# Substitutions in a minibinder against a Nostoc YcfA family protein

The target is a YcfA family protein from Nostoc.

Target sequence: MSQQDKLLDKILSGTSDTDIPFAQLWQLLYTLGFEERIRGDHRIFVKADVEEILNLQHKKGKAKSYQIKQVRAVILKYKLGSKNNVSV

Starting binder sequence: FSPREIRRAAVRKLGSKTATRSWRSLARTARREGDPDTTALNRRLARLALAVYRRNPASAKPPNQ

This is the structural model for those sequences.
Amino acid sequence: MSQQDKLLDKILSGTSDTDIPFAQLWQLLYTLGFEERIRGDHRIFVKADVEEILNLQHKKGKAKSYQIKQVRAVILKYKLGSKNNVSV
Amino acid sequence: FSPREIRRAAVRKLGSKTATRSWRSLARTARREGDPDTTALNRRLARLALAVYRRNPASAKPPNQ
């Protein structure tokens, strides 16, 4: 399994929202089809078919836990991490 | 369809009326979590998104069909 697949599973399980490397989170969102814009220390992620906007800021290279909860909620709501979609 | 087309639509969303509501919701959450820098930025981006939409709705419009 790729590192991003493991990260996605970790986020979706909700078992740990701490010590998640921000660079891995950023790359996961990019792989899921999000477009990013940088505003200072914030990375802003949008996706055309996702109503929510994600405004993420790292803390010493790590994602903030409440923002991981926001990312998890969006992934679940739009089923962005579903494996059923790709295996057909 | 293509990743570039999806990205352009997502960037256009940042200046929409819908984006204003999203920024305000994000600001409320950031304030509750004790994150004042994110709160201030989200509020500023809400004001910018609304101002951009009101100033030039035609420039923010999608291309003709």

Every structure and binding outcome here comes from computation rather than experiment.

## Valine in place of Thr18

Is valine in place of the binder's Thr18 a good or bad idea for binding? A bad one: predicted binding drops. In helix 2, Thr18 rests against target Glu51, whereas the mutant cannot be placed confidently on the target. Valine is similar in size but has no hydroxyl, so polarity may matter beside this acidic residue.

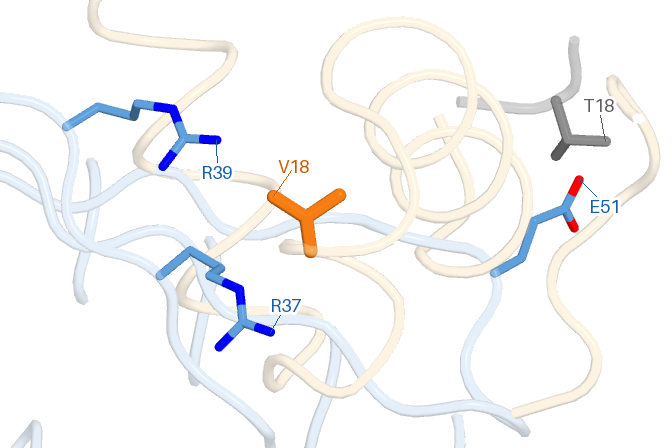
Valine (orange) in place of Thr18 (gray), overlaid on the parent's pose, with target Arg37, Arg39 and Glu51 (blue). Throughout, dashed lines are the polar contacts of just the one model drawn; the description keeps to bonds found in a majority of the models.

## Isoleucine in place of Glu33

With isoleucine in place of Glu33, does the binder hold the target as well as before? No, it is predicted to hold less well. Glu33, in helix 2, lies against target Tyr66, and no reliable complex emerges for the mutant. A branched hydrocarbon may be a poor match for that spot.

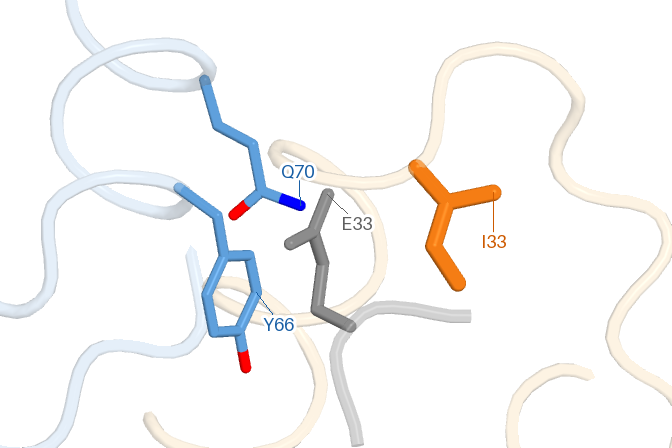
Isoleucine in place of Glu33, overlaid on the parent's pose, with target Tyr66 and Gln70.

## Isoleucine in place of Leu26

Does isoleucine in place of Leu26 bring stronger binding than the parent sequence has? No, modelled binding weakens. Binder Leu26, in helix 2, meets target Ile53, while the mutant's placement is uncertain. Both side chains are hydrophobic and equal in size, which suggests that the position of the branch matters.

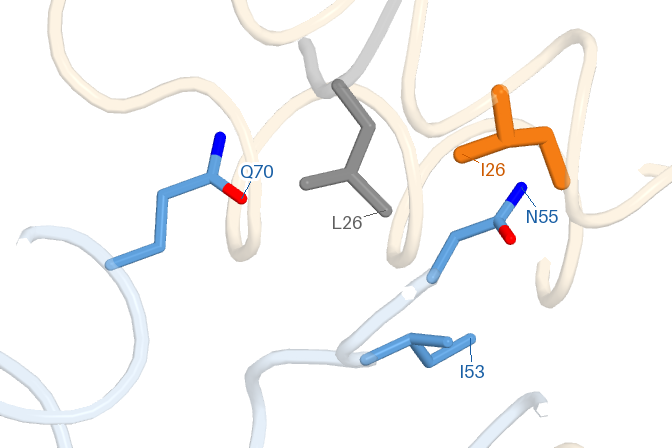
Isoleucine in place of Leu26, overlaid on the parent's pose, with target Ile53, Asn55 and Gln70.

## Tryptophan in place of Ile6, serine in place of Leu41

Is a mutant with tryptophan in place of Ile6 and serine in place of Leu41 predicted to bind more strongly? No, it is predicted to bind more weakly, with no dependable pose. In the parent sequence, Ile6 in helix 1 has no steady partner, and Leu41 in helix 3 touches target His42. Either the added bulk or the lost packing could be responsible.

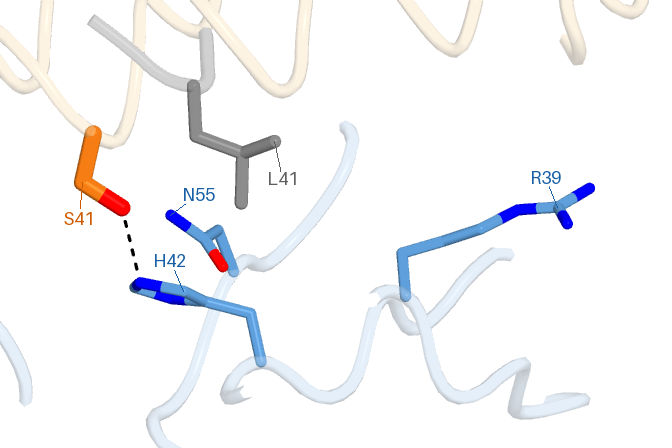
Serine in place of Leu41, with target Arg39, His42 and Asn55.

## Phenylalanine in place of Trp23

Gain, loss or no change from phenylalanine in place of Trp23? Essentially no predicted change, so the parent sequence stays. From helix 2, tryptophan reaches target Ile44, Ile53 and Asn55. Phenylalanine keeps only Ile53, and binder Thr38 also leaves target His42. An aromatic ring against Ile53 may be enough here.

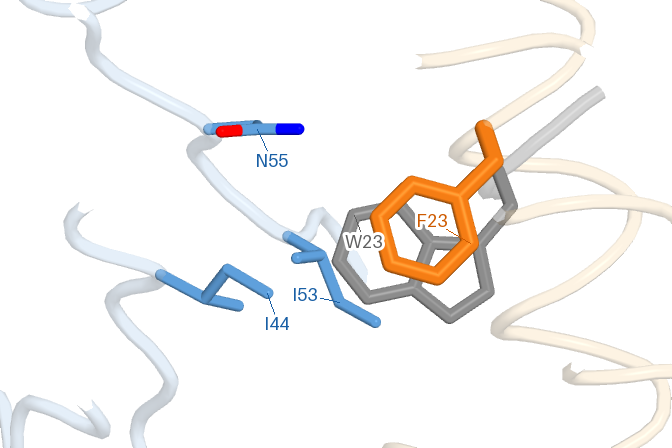
Phenylalanine in place of Trp23, with target Ile44, Ile53 and Asn55.

## Leucine in place of Asn42

Does leucine in place of Asn42 cost the binder anything? Yes, predicted binding falls. Asn42, in helix 3, hydrogen-bonds to target Asn55, and the mutant finds no convincing position. Leucine's side chain cannot form that bond, a likely reason for the loss.

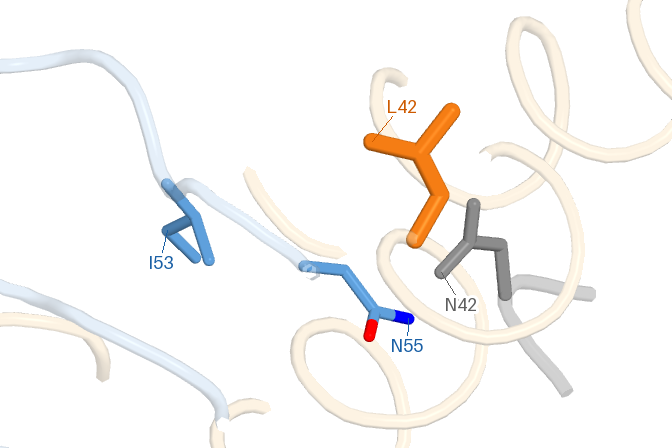
Leucine in place of Asn42, overlaid on the parent's pose, with target Ile53 and Asn55.

## Lysine in place of Glu33

Lysine in place of the binder's Glu33: good idea or bad? Bad, as computed binding declines. The parent's helix 2 contact with target Tyr66 gives way to an uncertain complex. Since isoleucine also does worse, glutamate's shape or negative charge may be what suits this position.

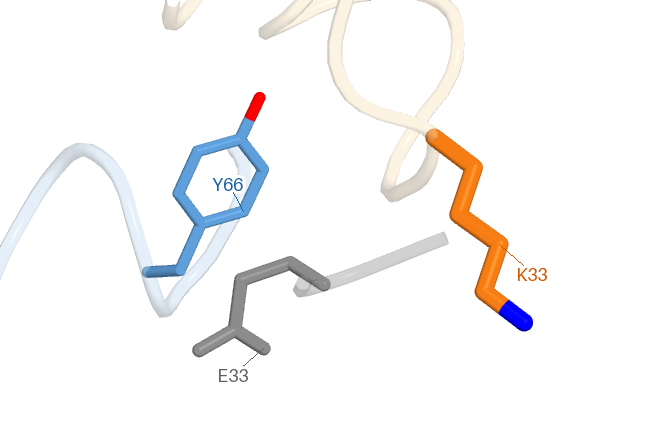
Lysine in place of Glu33, overlaid on the parent's pose, with target Tyr66.

## Methionine in place of Arg7

With methionine in place of Arg7, does the binder still hold on as well? Yes, and it is predicted to hold far better, making this the new parent sequence. Neither side chain steadily touches the target from this helix 1 position. Nearby, however, binder Pro3 and Ile6 now meet target Arg39, and Ile6 takes over target Ile44 from binder Trp23. The benefit seems indirect: removing a positive charge may let helix 1 settle beside the target's arginines.

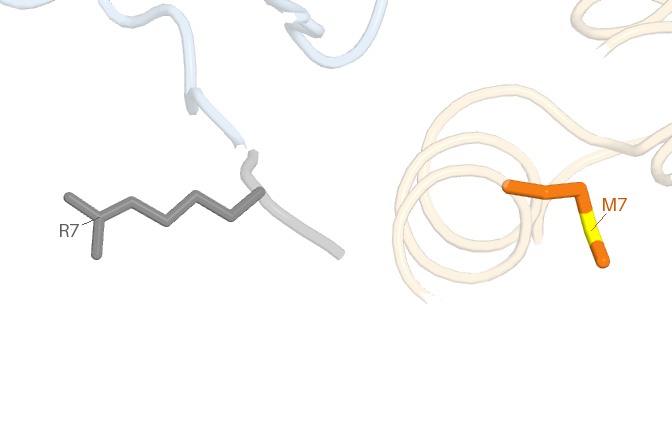
Methionine in place of Arg7, with the earlier binder overlaid on the new pose and no target residue close enough to draw.

## Threonine in place of Ser2, serine in place of Thr38

Do threonine in place of Ser2 and serine in place of Thr38 strengthen binding? No, predicted binding roughly matches that of the parent sequence, which is retained. In the binder's opening loop, either residue only grazes target Arg39. In helix 3, Thr38 contacts target His42 and hydrogen-bonds to target Gln57, while serine merely brushes these and their neighbors. Those threonine contacts may contribute little.

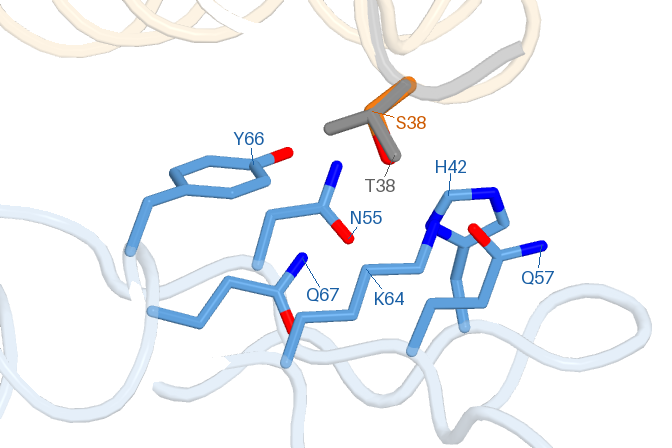
Serine in place of Thr38, with target His42, Gln57, Lys64, Tyr66 and Gln67.

## Glutamine in place of Phe1, leucine in place of Asn42

Is a mutant with glutamine in place of Phe1 and leucine in place of Asn42 expected to bind more strongly? No, far weaker binding is expected, and its placement is unreliable. At the binder's tip, Phe1 lies against target Arg37 and makes backbone hydrogen bonds with target Ile38 and Arg39. Binder Asn42 bonds to target Asn55. Leucine alone is unfavorable in the starting sequence, so glutamine's share of the loss is unclear.

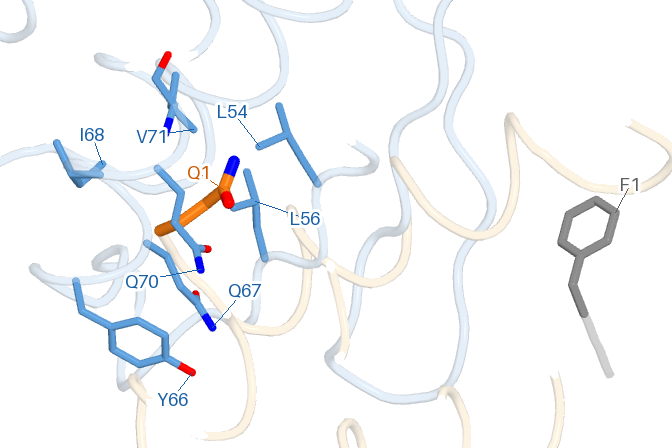
Glutamine in place of Phe1, overlaid on the parent's pose, with target residues including Leu54, Leu56 and Tyr66.

## Isoleucine in place of Thr20, methionine in place of Thr38

Gain, loss or no change from isoleucine in place of Thr20 and methionine in place of Thr38? A predicted gain, and both join the parent sequence. Position 20, in helix 2, has no steady target contact before or after. Binder Met38 gives up the hydrogen bond to target Gln57 but spans target His42 and Asn55.

Elsewhere, binder Lys13 reaches target Lys47, and binder Asp37 hydrogen-bonds to target His42 while nearing the like-charged target Asp41. Binder Leu41 leaves target Arg39. Methionine's longer, flexible chain plausibly helps, though neither substitution is tested alone.

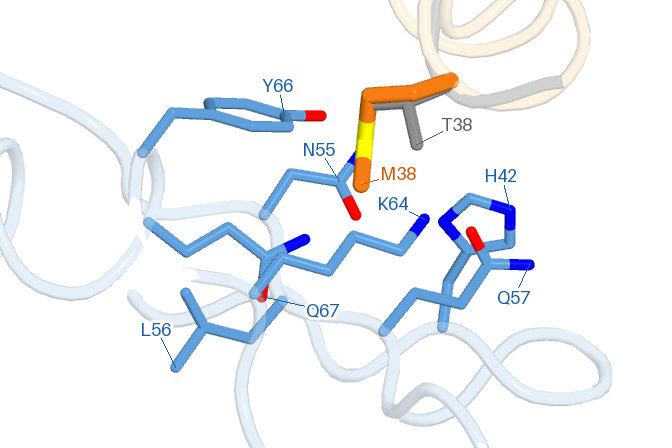
Methionine in place of Thr38, with target residues including His42, Asn55 and Gln57.

## Isoleucine in place of Glu5, glutamine in place of Ser22

Do isoleucine in place of Glu5 and glutamine in place of Ser22 cost the binder anything? Yes, a great deal of predicted binding. Glu5, in helix 1, skims target Arg37, while isoleucine has no lasting contact. Ser22, in helix 2, hydrogen-bonds to the backbone of target Ile53; glutamine spreads over target Glu51, Glu52 and Ile53 without that bond. Binder Phe1 trades its former contacts for target His42. The longer glutamine may shift the binder, but the substitutions' effects cannot be separated.

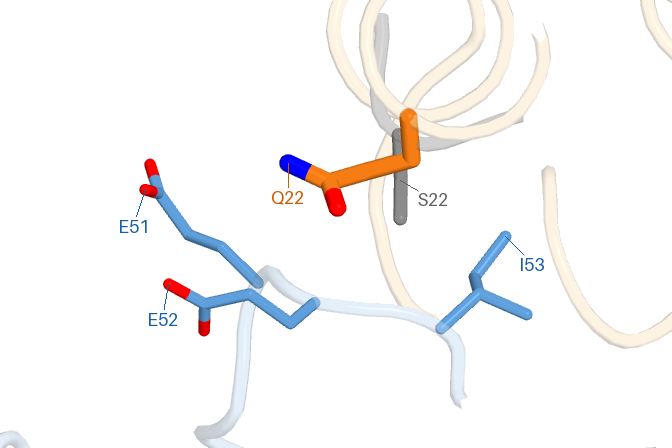
Glutamine in place of Ser22, with target Glu51, Glu52 and Ile53.

## Arginine in place of Lys13, histidine in place of Leu41

Are arginine in place of Lys13 and histidine in place of Leu41 a good idea for the binder? No, predicted binding falls sharply. Lys13, in helix 1, forms a salt bridge with target Glu35 and lies along target Val46 and Lys47. Arginine has the same charge yet holds none of these. Binder His41 keeps target His42 and adds a hydrogen bond to target Asn55, but binder Phe1 loses its backbone bonds and binder Ala9 leaves target Arg37. The missing salt bridge may contribute, although histidine could share the blame.

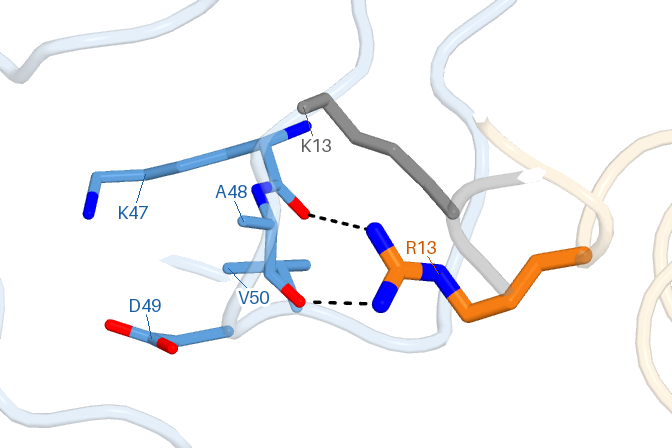
Arginine in place of Lys13, with the earlier binder overlaid on the new pose beside target Lys47, Ala48, Asp49 and Val50.

## Glycine in place of Ala9

Does the binder hold on as well with glycine in place of Ala9? No, its modelled hold is far weaker. Alanine sits against target Arg37, and glycine loses that contact. Binder Met38 also exchanges target His42 for Gln57. Besides removing a methyl group, flexible glycine may destabilize helix 1.

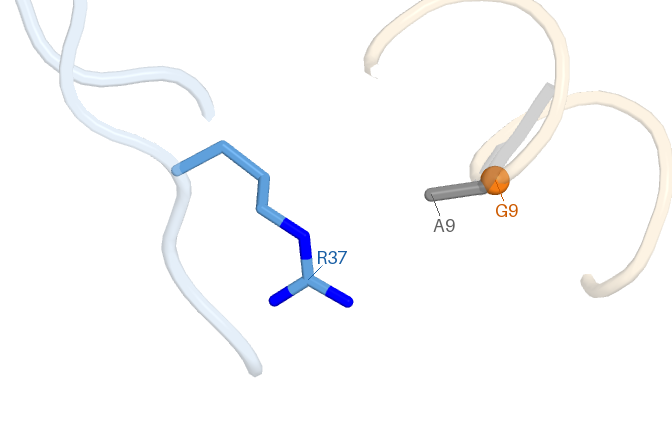
Glycine in place of Ala9, with target Arg37.

## Tyrosine in place of Gln65

Does tyrosine in place of Gln65 give stronger binding than the parent sequence? No, predicted binding weakens. Neither residue steadily touches the target from the binder's closing loop, so the contacts do not explain this result.

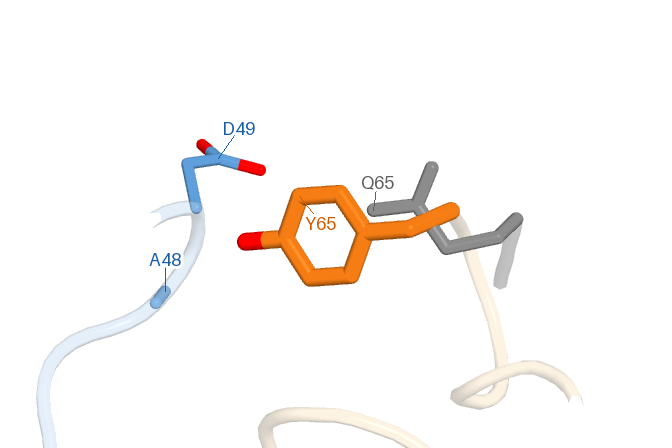
Tyrosine in place of Gln65, with target Ala48 and Asp49.

## Glutamine in place of Thr29

Is the mutant with glutamine in place of Thr29 predicted to bind more strongly? No, the prediction is much weaker binding. In helix 2, threonine leans on target Tyr66, whereas glutamine hydrogen-bonds to target Gln70. Binder Lys13 and Trp23 gain contacts, but binder Phe1 loses its backbone bonds and binder Pro3 leaves target Arg39. The longer side chain may move the binder at the expense of these distant contacts.

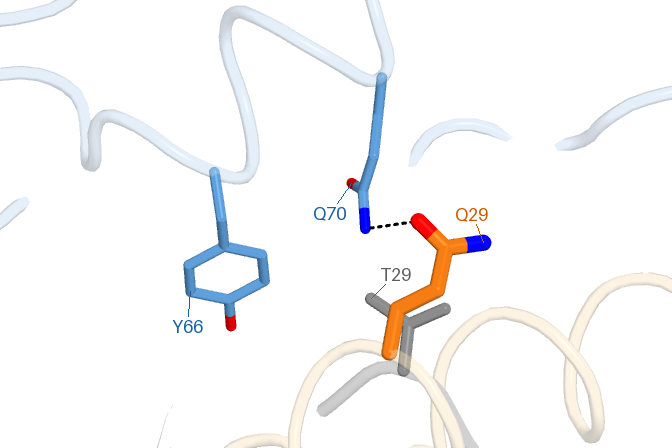
Glutamine in place of Thr29, with target Tyr66 and Gln70.

## What this target wants from a binder

The best design carries methionine in place of Arg7, isoleucine in place of Thr20 and methionine in place of Thr38. It is predicted to bind far better than the starting sequence, with a confidently modelled interface.

Final binder sequence: FSPREIMRAAVRKLGSKTAIRSWRSLARTARREGDPDMTALNRRLARLALAVYRRNPASAKPPNQ

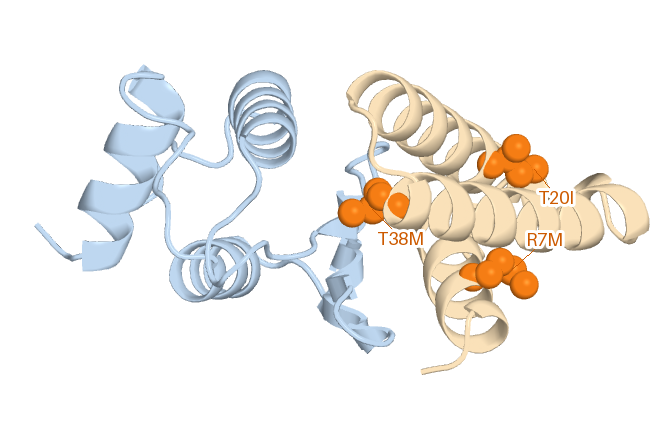
The final complex, with the target in pale blue, the binder in pale orange and the substituted side chains as orange spheres.

The predictions favor a binder whose Phe1, Pro3, Ile6 and Ala9 offer nonpolar surfaces to the target strand bearing Arg37 and Arg39, with methionine rather than arginine at binder position 7. Phe1's backbone hydrogen bonds seem worth protecting, since several of the large predicted losses accompany their disappearance. Binder Lys13 supplies a positive partner for target Glu35.

Around target Ile53, the favored binder has hydrophobic Leu14 and Leu26, an aromatic ring at position 23 and a small hydrogen-bonding serine at 22. Target His42 and Asn55 are met by the binder's nonpolar Met38 and Leu41 and polar Asn42. Binder Thr29, Glu33 and Asp35 surround target Tyr66, and Asp35 also pairs with target Lys64.

In the binder, the predictions disfavor glycine at 9, valine at 18, isoleucine at 26, glutamine at 29, isoleucine or lysine at 33, leucine at 42 and tyrosine at 65. They also caution against assuming that a similar side chain is harmless, or that a new hydrogen bond makes up for contacts lost elsewhere.